A protein surface that mixes exposed aromatic rings, a cluster of cysteines and polar loops bearing opposite charges asks several things of a binder at once. It has to cover the greasy parts while finding partners for the polar groups it takes out of water. Here that surface belonged to a CENP-V/GFA domain-containing protein from Gammaproteobacteria, and the binder was a nanobody.

The target sequence: MIEVSCHCGNIKITVPATTETVTSCNCSACSKYASLWAYFSPTEVTINAAKDAISSYCWGYKTLEFHHCNNCGCLTHYTPTKIGNQNRMAVNFRLVNPNIIRSLRTRCVDGAADTWVEIKP

The starting nanobody: QVQLVESGGGLVQPGGSLRLSCAASGFTIRNSAMTWVRQAPGKGPEWIAVIWDDGNIYRTDSTKGRFTISRDNAKNTLYLQMTSLKPEDTALYYCAKIREHGGDISYRGPGTQVTVSS

Predicted starting complex, target first:
């Protein structure tokens, strides 16, 4: 199991240690967040946070909610809205221990063109 | 380049059925989130249904189960099967490709007109 935590520790996320590749997307939201996404089924993810610790941002056609810590501002994960893909969520591995991130492959994808084609960083 | 071309619209009587098609080129429908959207004059766009890359489907409650989204991966074509059509279903129907992060439309077709009238 891998623990992902915001800087202040108010949000702690536990996921299976199955991730080999993280995704860096160049779309407008992901580029501004500087996020590294690892994808999971929602049933695989445990989120431990105080009831009021999480704020969310939803944009576009509102298929996803991006979640961040109210205190330190770290973007921790996103989850689908009612109209989103119920089988998938993502955890921001930018927040994972840097030694672990160095062992993972970063896949840079063209999300701006929406091709999912790997591009050079 | 990505291209989406809709067909199958037209004039139909209330209670009738139509099957809309959306031929895609420049990308593989199987790997994409796709949607049907309708736009009636003077109204905002309405999301009818979404099919996600893994096959998970969202359908709007407003059509009360009368419309079914599907795809044929071998033909790279998206479909909307419409049944029990009503005058309020009259609109321009277009297919669109949805961006994974945020759900905005990355590409759309010009649309096909559906008119339900006696």
């Amino acid at each position: 199991m891998i623990e992902v935590s915001c800087h202040c520790g108010n949000i702690k996320i536990t996921v299976p240690a199955t991730t080999e590749t993280v995704t860096s997307c160049n779309c407008s939201a992901c580029s501004k967040y500087a996020s590294l996404w690892a994808y999971f089924s929602p049933t695989e993810v445990t989120i431990n946070a105080a009831k009021d610790a999480i704020s969310s941002y939803c944009w576009g056609y509102k298929t996803l909610e991006f979640h961040h810590c109210n205190n330190c501002g770290c973007l921790t994960h996103y989850t689908p809205t009612k109209i989103g893909n119920q089988n998938r969520m993502a955890v921001n591995f930018r927040l994972v221990n840097p030694n672990i991130i160095r062992s993972l492959r970063t896949r840079c994808v063209d999300g701006a063109a929406d091709t999912w084609v790997e591009i050079k960083p | 380049q990505v291209q989406l071309v809709e067909s199958g619209g037209g004039l139909v009587q209330p209670g009738g059925s139509l099957r809309l098609s959306c031929a895609a080129s420049g990308f593989t429908i199987r790997n994409s989130a796709m949607t049907w959207v309708r736009q009636a004059p003077g109204k905002g766009p309405e999301w009818i249904a979404v099919i996600w890359d893994d096959g998970n489907i969202y359908r709007t409650d407003s059509t009360k189960g009368r419309f079914t989204i599907s795809r044929d991966n071998a033909k790279n074509t998206l479909y909307l099967q419409m049944t029990s059509l009503k005058p309020e279903d009259t609109a321009l129907y277009y297919c669109a490709k949805i961006r994974e992060h945020g759900g905005d439309i990355s590409y759309r077709g010009p649309g096909t007109q559906v008119t339900v009238s006696s």

All structures and effects described here are model predictions, untested by experiment. Residues are numbered sequentially along each chain, without an antibody numbering scheme.

At the start, the nanobody's CDR2 loop lay against target residues I83 to R88, while its CDR3 loop set H101 against target C25, C30 and Y78. Binder D53 and E100 formed salt bridges with target R88, as binder K97 did with target D114. A script chose each round's edits and applied them to the current lead, the best design so far.

Round 1 made A33G+N56S, and predicted affinity rose. In CDR2, N56 had only grazed the target's G84 to N87 stretch, whereas the shorter serine hydrogen-bonded to target N85. Position 33, in CDR1, had no steady contact before or after. The new bond is a plausible cause, though the edits were not separated. Both were carried forward.

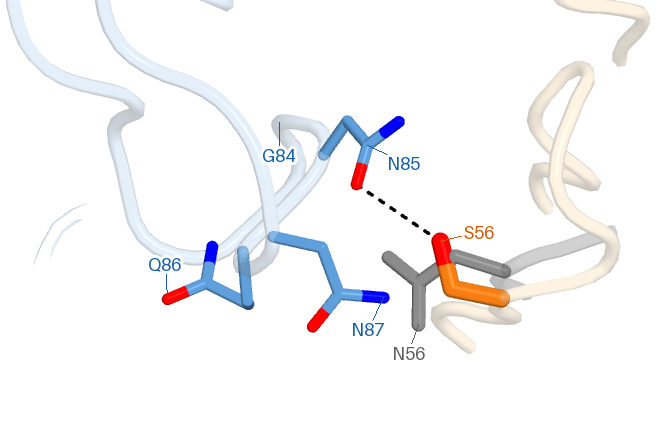
N56S beside target G84 to N87, with the old side chain in gray, the new one in orange and target residues in blue. Here and below, any dashes link polar atoms that lie close in one sampled model; the text follows the consensus of the predictions, so the two can differ.

Round 2 tried R99K, which left predicted affinity about the same. In this CDR3 position, lysine kept arginine's contact with target D114 and its hydrogen bond to the A112 backbone. It gave up the bond to the target's G111 backbone, which therefore looked dispensable. The current lead kept R99.

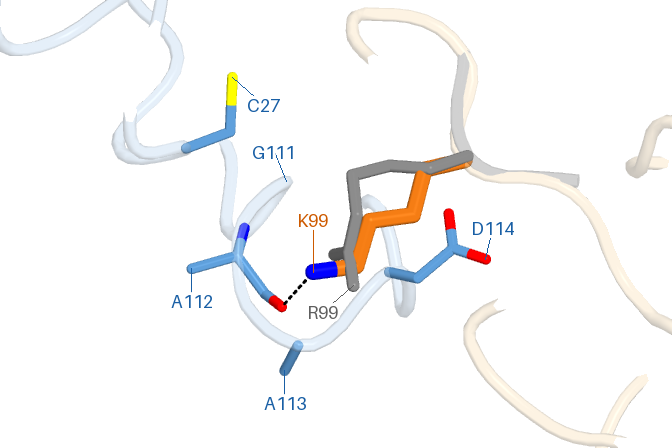
R99K with target C27 and G111 to D114.

In round 3, W52I+S56N was predicted to bind far worse. Binder W52 had rested against target T63, G84 and N85 and hydrogen-bonded to the I83 backbone. The variant could not be placed reliably, so its contacts are unknown. Isoleucine lacks both the broad ring and its NH donor, a likely cost, but the serine that bonded to target N85 was gone too.

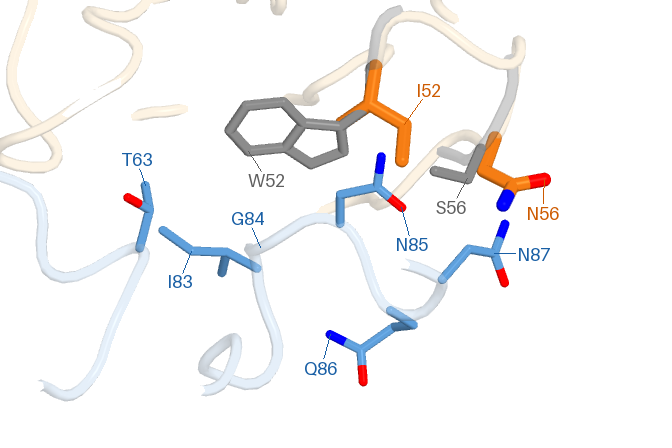
W52I+S56N laid onto the earlier pose, near target T63 and I83 to N87.

Round 4 brought G103Y+S106K to CDR3, with little change in predicted binding. Tyrosine leaned on target W59 in place of glycine's backbone bond to target Y61. Lysine lost serine's hydrogen bond to target D114, and the salt bridge to that aspartate passed from binder K97 to R99. Gains and losses may have cancelled out, and neither edit was kept.

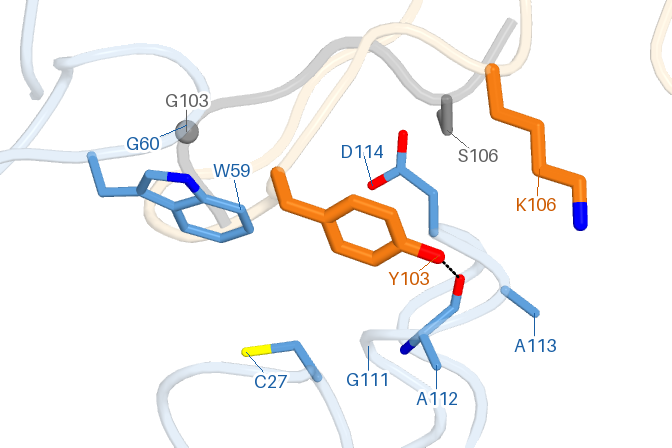
G103Y+S106K near target W59, G60 and G111 to D114, with the old binder laid onto the new pose.

With W52L+H101F in round 5, predicted affinity fell steeply. Binder H101 had nestled among target C25, C30, W37, Y78 and W116, hydrogen-bonding to Y39 and Y78. Phenylalanine's ring cannot make such bonds, and leucine covers less surface than tryptophan. No dependable pose emerged, and either edit could have been responsible.

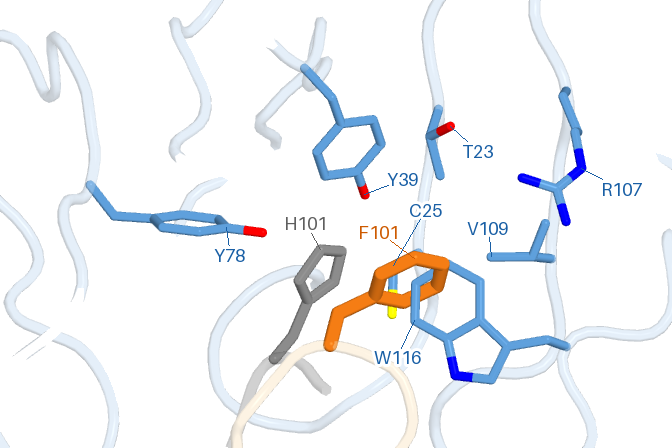
H101F laid onto the earlier pose, among target C25, Y39, Y78 and W116.

Round 6, I98L+S106A, was predicted to impair binding. Binder position 98 stayed at the fringe of the interface. Alanine still touched target D114 but lacked the hydroxyl to bond with it, and contacts with target G111 and W59 lapsed elsewhere. Since round 4 had lost the same serine bond without a net penalty, that loss alone is an incomplete explanation.

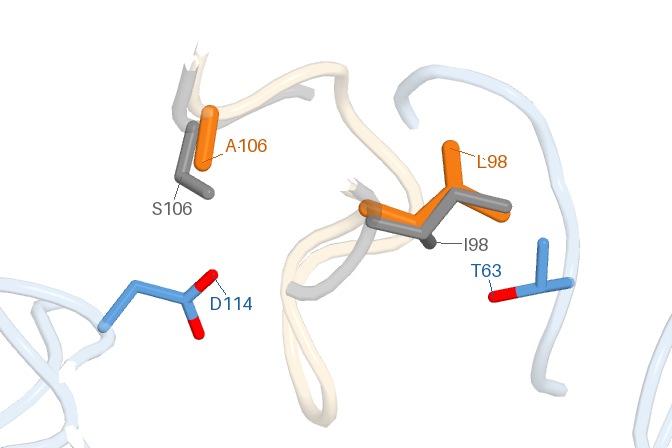
I98L+S106A with target T63 and D114.

Round 7 tested G103S, and predicted affinity held roughly level. Serine preserved the backbone bond to target Y61, touched W59 and added hydrogen bonds to T63 and the L64 backbone. Polar groups must shed water to make such bonds, which may be why the extra contacts brought no clear gain. Glycine stayed.

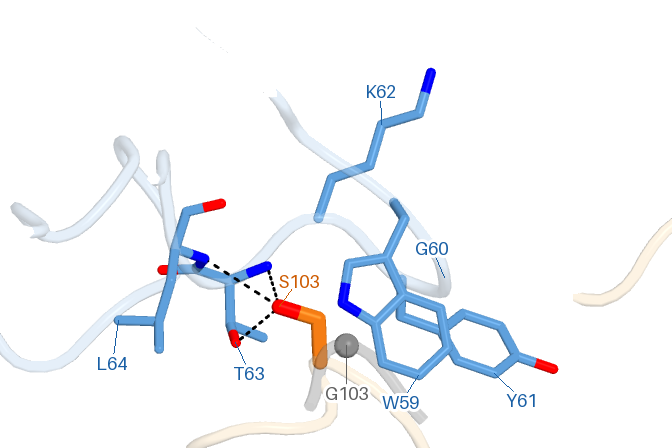
G103S alongside target W59 to L64.

The R30S+G102R variant of round 8 was expected to be a stronger binder. At position 102 in CDR3, glycine had merely brushed target W59 and T63, while arginine lay against target C27 and hydrogen-bonded to S28. Binder W52 also gained contacts with target I83 and G84. Position 30 in CDR1 had no steady contact in either form, so the arginine is the likelier contributor, although it was not tested alone. Both edits joined the current lead.

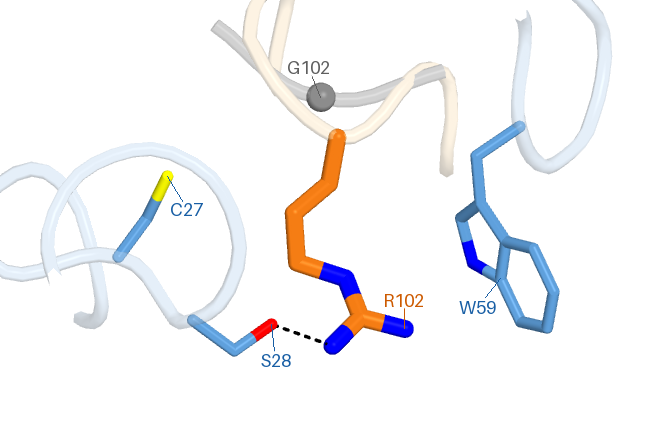
G102R with target C27, S28 and W59.

Round 9 made E100D, and predicted affinity fell. Aspartate retained the salt bridge to target R88 but lost glutamate's contact with target L64 and its backbone hydrogen bond to T63. Binder W52 also lost its newly gained contacts. Charge alone was apparently not enough: glutamate's extra methylene may let it reach R88 while the loop stays seated.

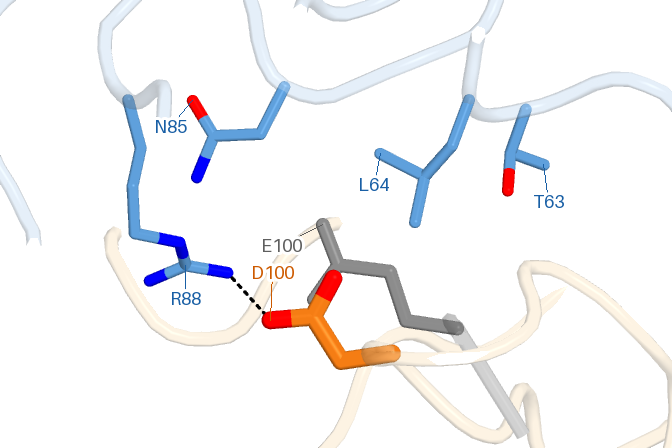
E100D among target T63, L64, N85 and R88.

Round 10 put D53Y+S56H into CDR2 and was predicted to weaken binding. Tyrosine touched and hydrogen-bonded to target N85 and R88, but a neutral ring could not reproduce aspartate's salt bridge. Histidine rested on target Q86 and lost serine's bond to N85. The added bulk seemingly failed to repay the lost polar pairings.

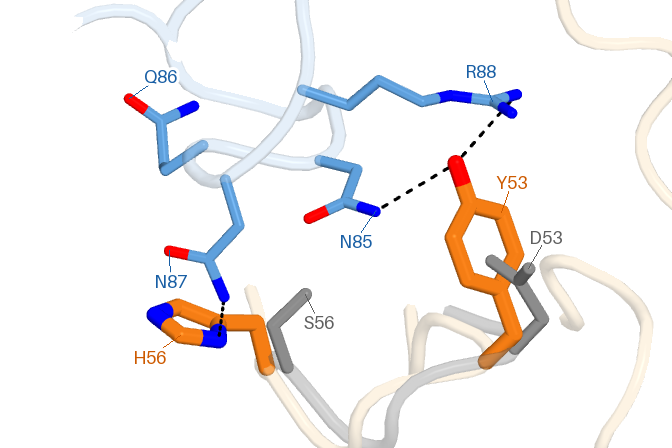
D53Y+S56H beside target N85 to R88.

In round 11, S56Y+I98Y gave what was expected to be a weaker binder. Binder Y56 spread over target N85, Q86 and N87, and Y98 reached target Y61 and T63. Meanwhile the serine's hydrogen bond disappeared, binder W47 left target T63, and W52 lost contacts with target I83 and G84. The new rings may have displaced better interactions than they supplied.

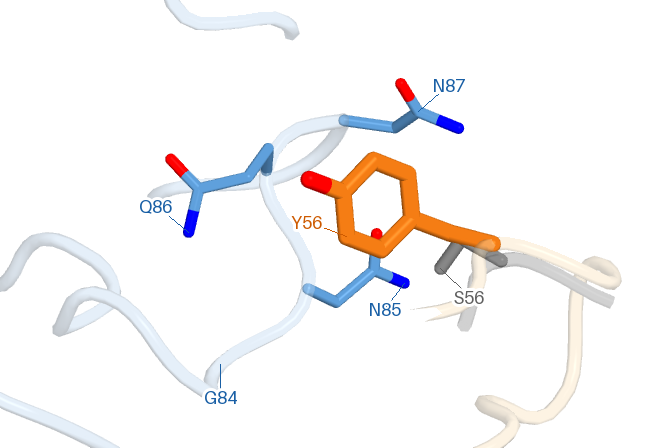
S56Y with target G84 to N87.

Round 12 tried G103A, and predicted affinity dropped sharply. Alanine touched target W59, but the backbone bond to Y61 vanished, as did contacts from binder W47 and W52 to target T63 and I83. The contacts do not explain so large a loss, since serine and tyrosine had been tolerated here. Those variants predated R102, so the neighboring residue may matter.

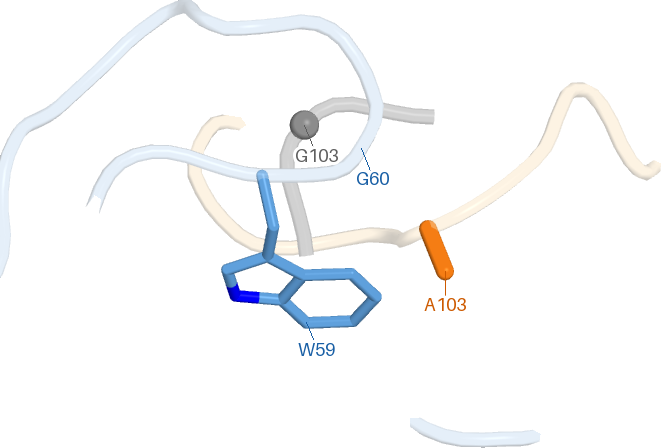
G103A near target W59 and G60, with the old binder laid onto the new pose.

G33A+R102H, in round 13, was predicted to bind much worse. Histidine kept arginine's contacts with target C27 and S28 and added W59, while A33 made no steady contact. The losses appeared in CDR2, where W52 loosened from target I83 and G84, and D54 lost its bond to target N87. The restored methyl at position 33 might have acted indirectly, but its effect cannot be separated from the histidine's.

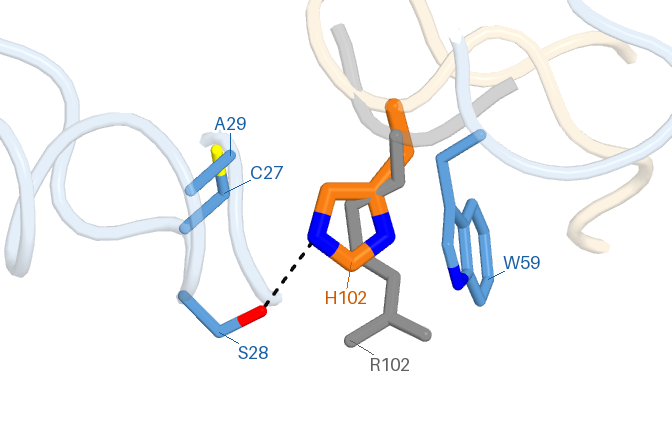
R102H with target C27, S28, A29 and W59.

Round 14 reversed a charge with R102E, which was predicted to improve binding. Where arginine had touched target C27 and bonded to S28, glutamate lay against both and hydrogen-bonded to the backbone of S28 and A29. These residues begin a short helix, where free backbone NH groups typically welcome a carboxylate, a likely reason for the gain. Binder H101 also picked up target C27. This variant became the current lead.

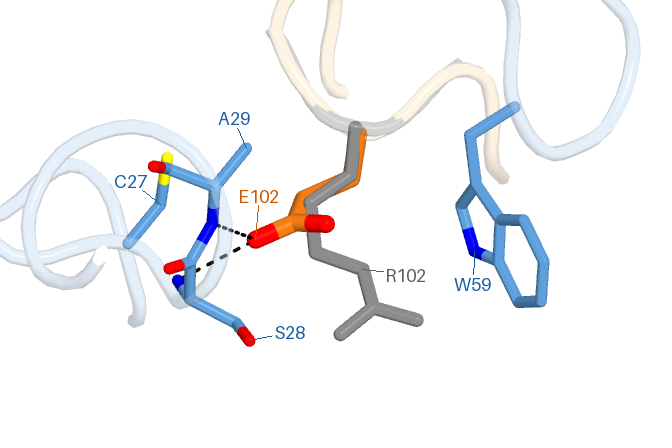
R102E beside target C27, S28, A29 and W59.

Round 15 introduced V50W+E102W, and predicted affinity fell a long way. In CDR2, W50 pressed on target I83, which valine had hardly reached. Binder W102 covered target S28, A29 and W59 but made none of glutamate's bonds to the helix backbone. Binder D54 and S56 also lost their bonds to target N85, suggesting that extra surface was a poor trade for polar fit.

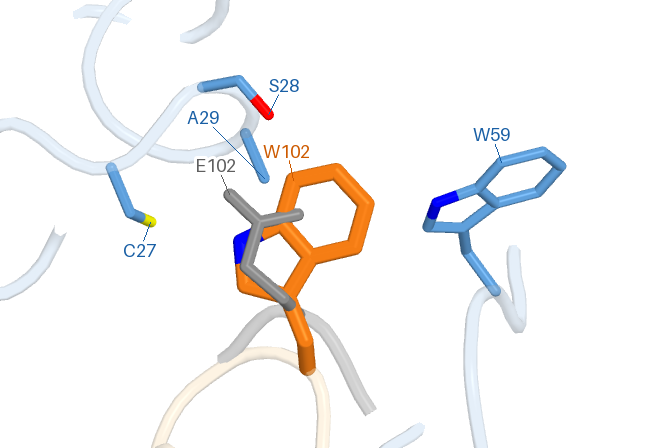
E102W near target C27, S28, A29 and W59.

The K97E edit of round 16 was predicted to impair binding severely. Lysine, at the base of CDR3, had formed a salt bridge with target D114 and hydrogen-bonded to its backbone. Glutamate scarcely met that residue, probably because the two acids repel. The disturbance extended to binder E102, which lost part of its hold on target S28 and A29.

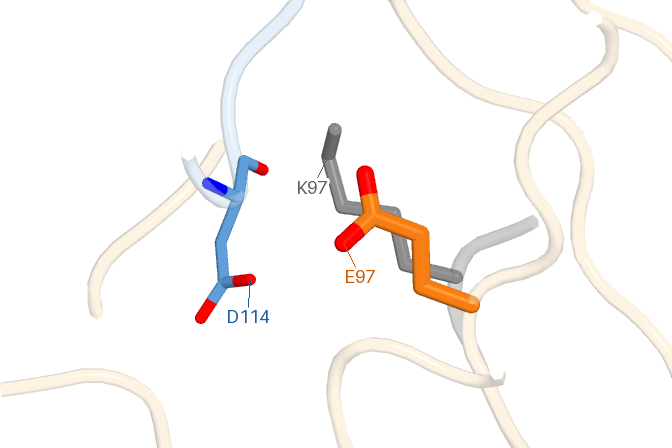
K97E with target D114.

Round 17 combined S56M+E100L, and predicted affinity declined. Methionine lay along target N85 and Q86 without serine's hydrogen bond. Leucine met target W116, giving up glutamate's links to T63, L64 and R88. Each edit replaced a polar partner with a greasy side chain, and either could account for the result.

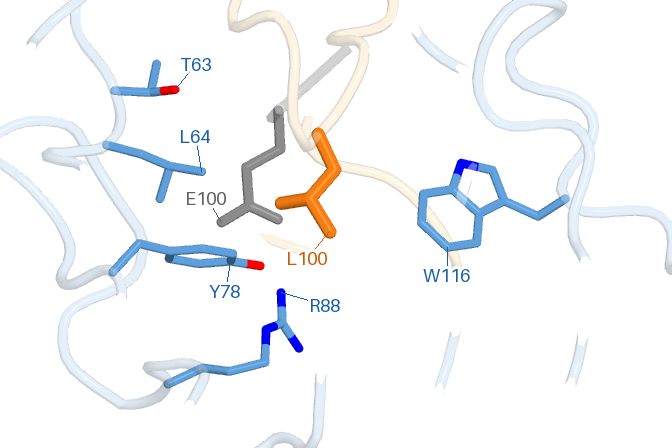
E100L among target T63, L64, Y78, R88 and W116.

In round 18, E100Y+S106K was predicted to bind worse. Tyrosine hydrogen-bonded to target R88, touched W116 and bonded through its backbone to D114, but the salt bridge and the T63 and L64 contacts were gone. Binder K106 made no steady contact, whereas serine had bonded to target D114. Since S106K had been tolerated in round 4's pairing, losing E100 is the more likely cause.

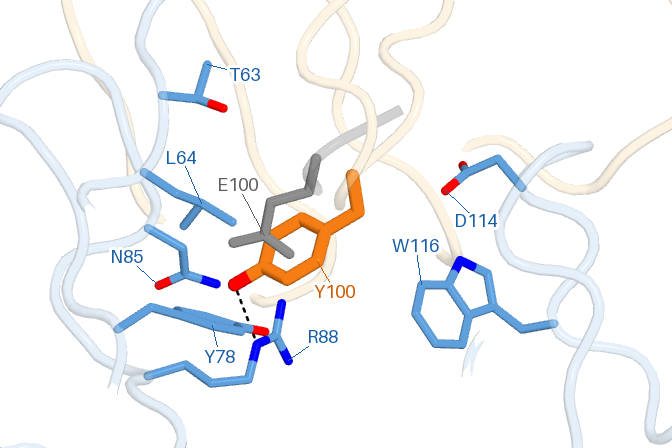
E100Y with target T63, L64, R88, D114 and W116.

The best design overall came from round 14. It carried R30S+A33G+N56S+G102E relative to the start, was predicted to bind far better, and had a confidently modelled interface.

Its sequence: QVQLVESGGGLVQPGGSLRLSCAASGFTISNSGMTWVRQAPGKGPEWIAVIWDDGSIYRTDSTKGRFTISRDNAKNTLYLQMTSLKPEDTALYYCAKIREHEGDISYRGPGTQVTVSS

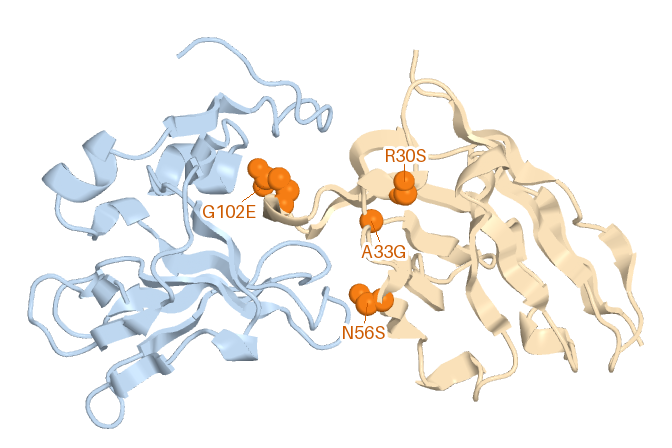
The final complex, with the target in pale blue, the binder in pale orange and side chains that differ from the start as orange spheres.

For this target, the predictions favor a binder that answers each charge and places its polar groups precisely. That means lysine at binder position 97 for target D114, and acids at 53 and 100 for target R88, with glutamate's reach preferred at 100. Glutamate at 102 suits the backbone at the start of the target's S28 helix. Aspartate at 54 and a small hydroxyl at 56 suit the loop around target N85, although position 56 was only ever changed alongside another.

The favored designs also keep binder W47, W52 and Y58 over the surface around target Y61, T63 and I83, and H101 between the target's cysteines and Y78. Glycine is the safest choice at binder positions 33 and 103. The predictions argue against an acid facing target D114, neutral replacements for the partners of R88, aliphatic substitutes for binder W52, and bulky side chains that gain contact at the expense of established hydrogen bonds.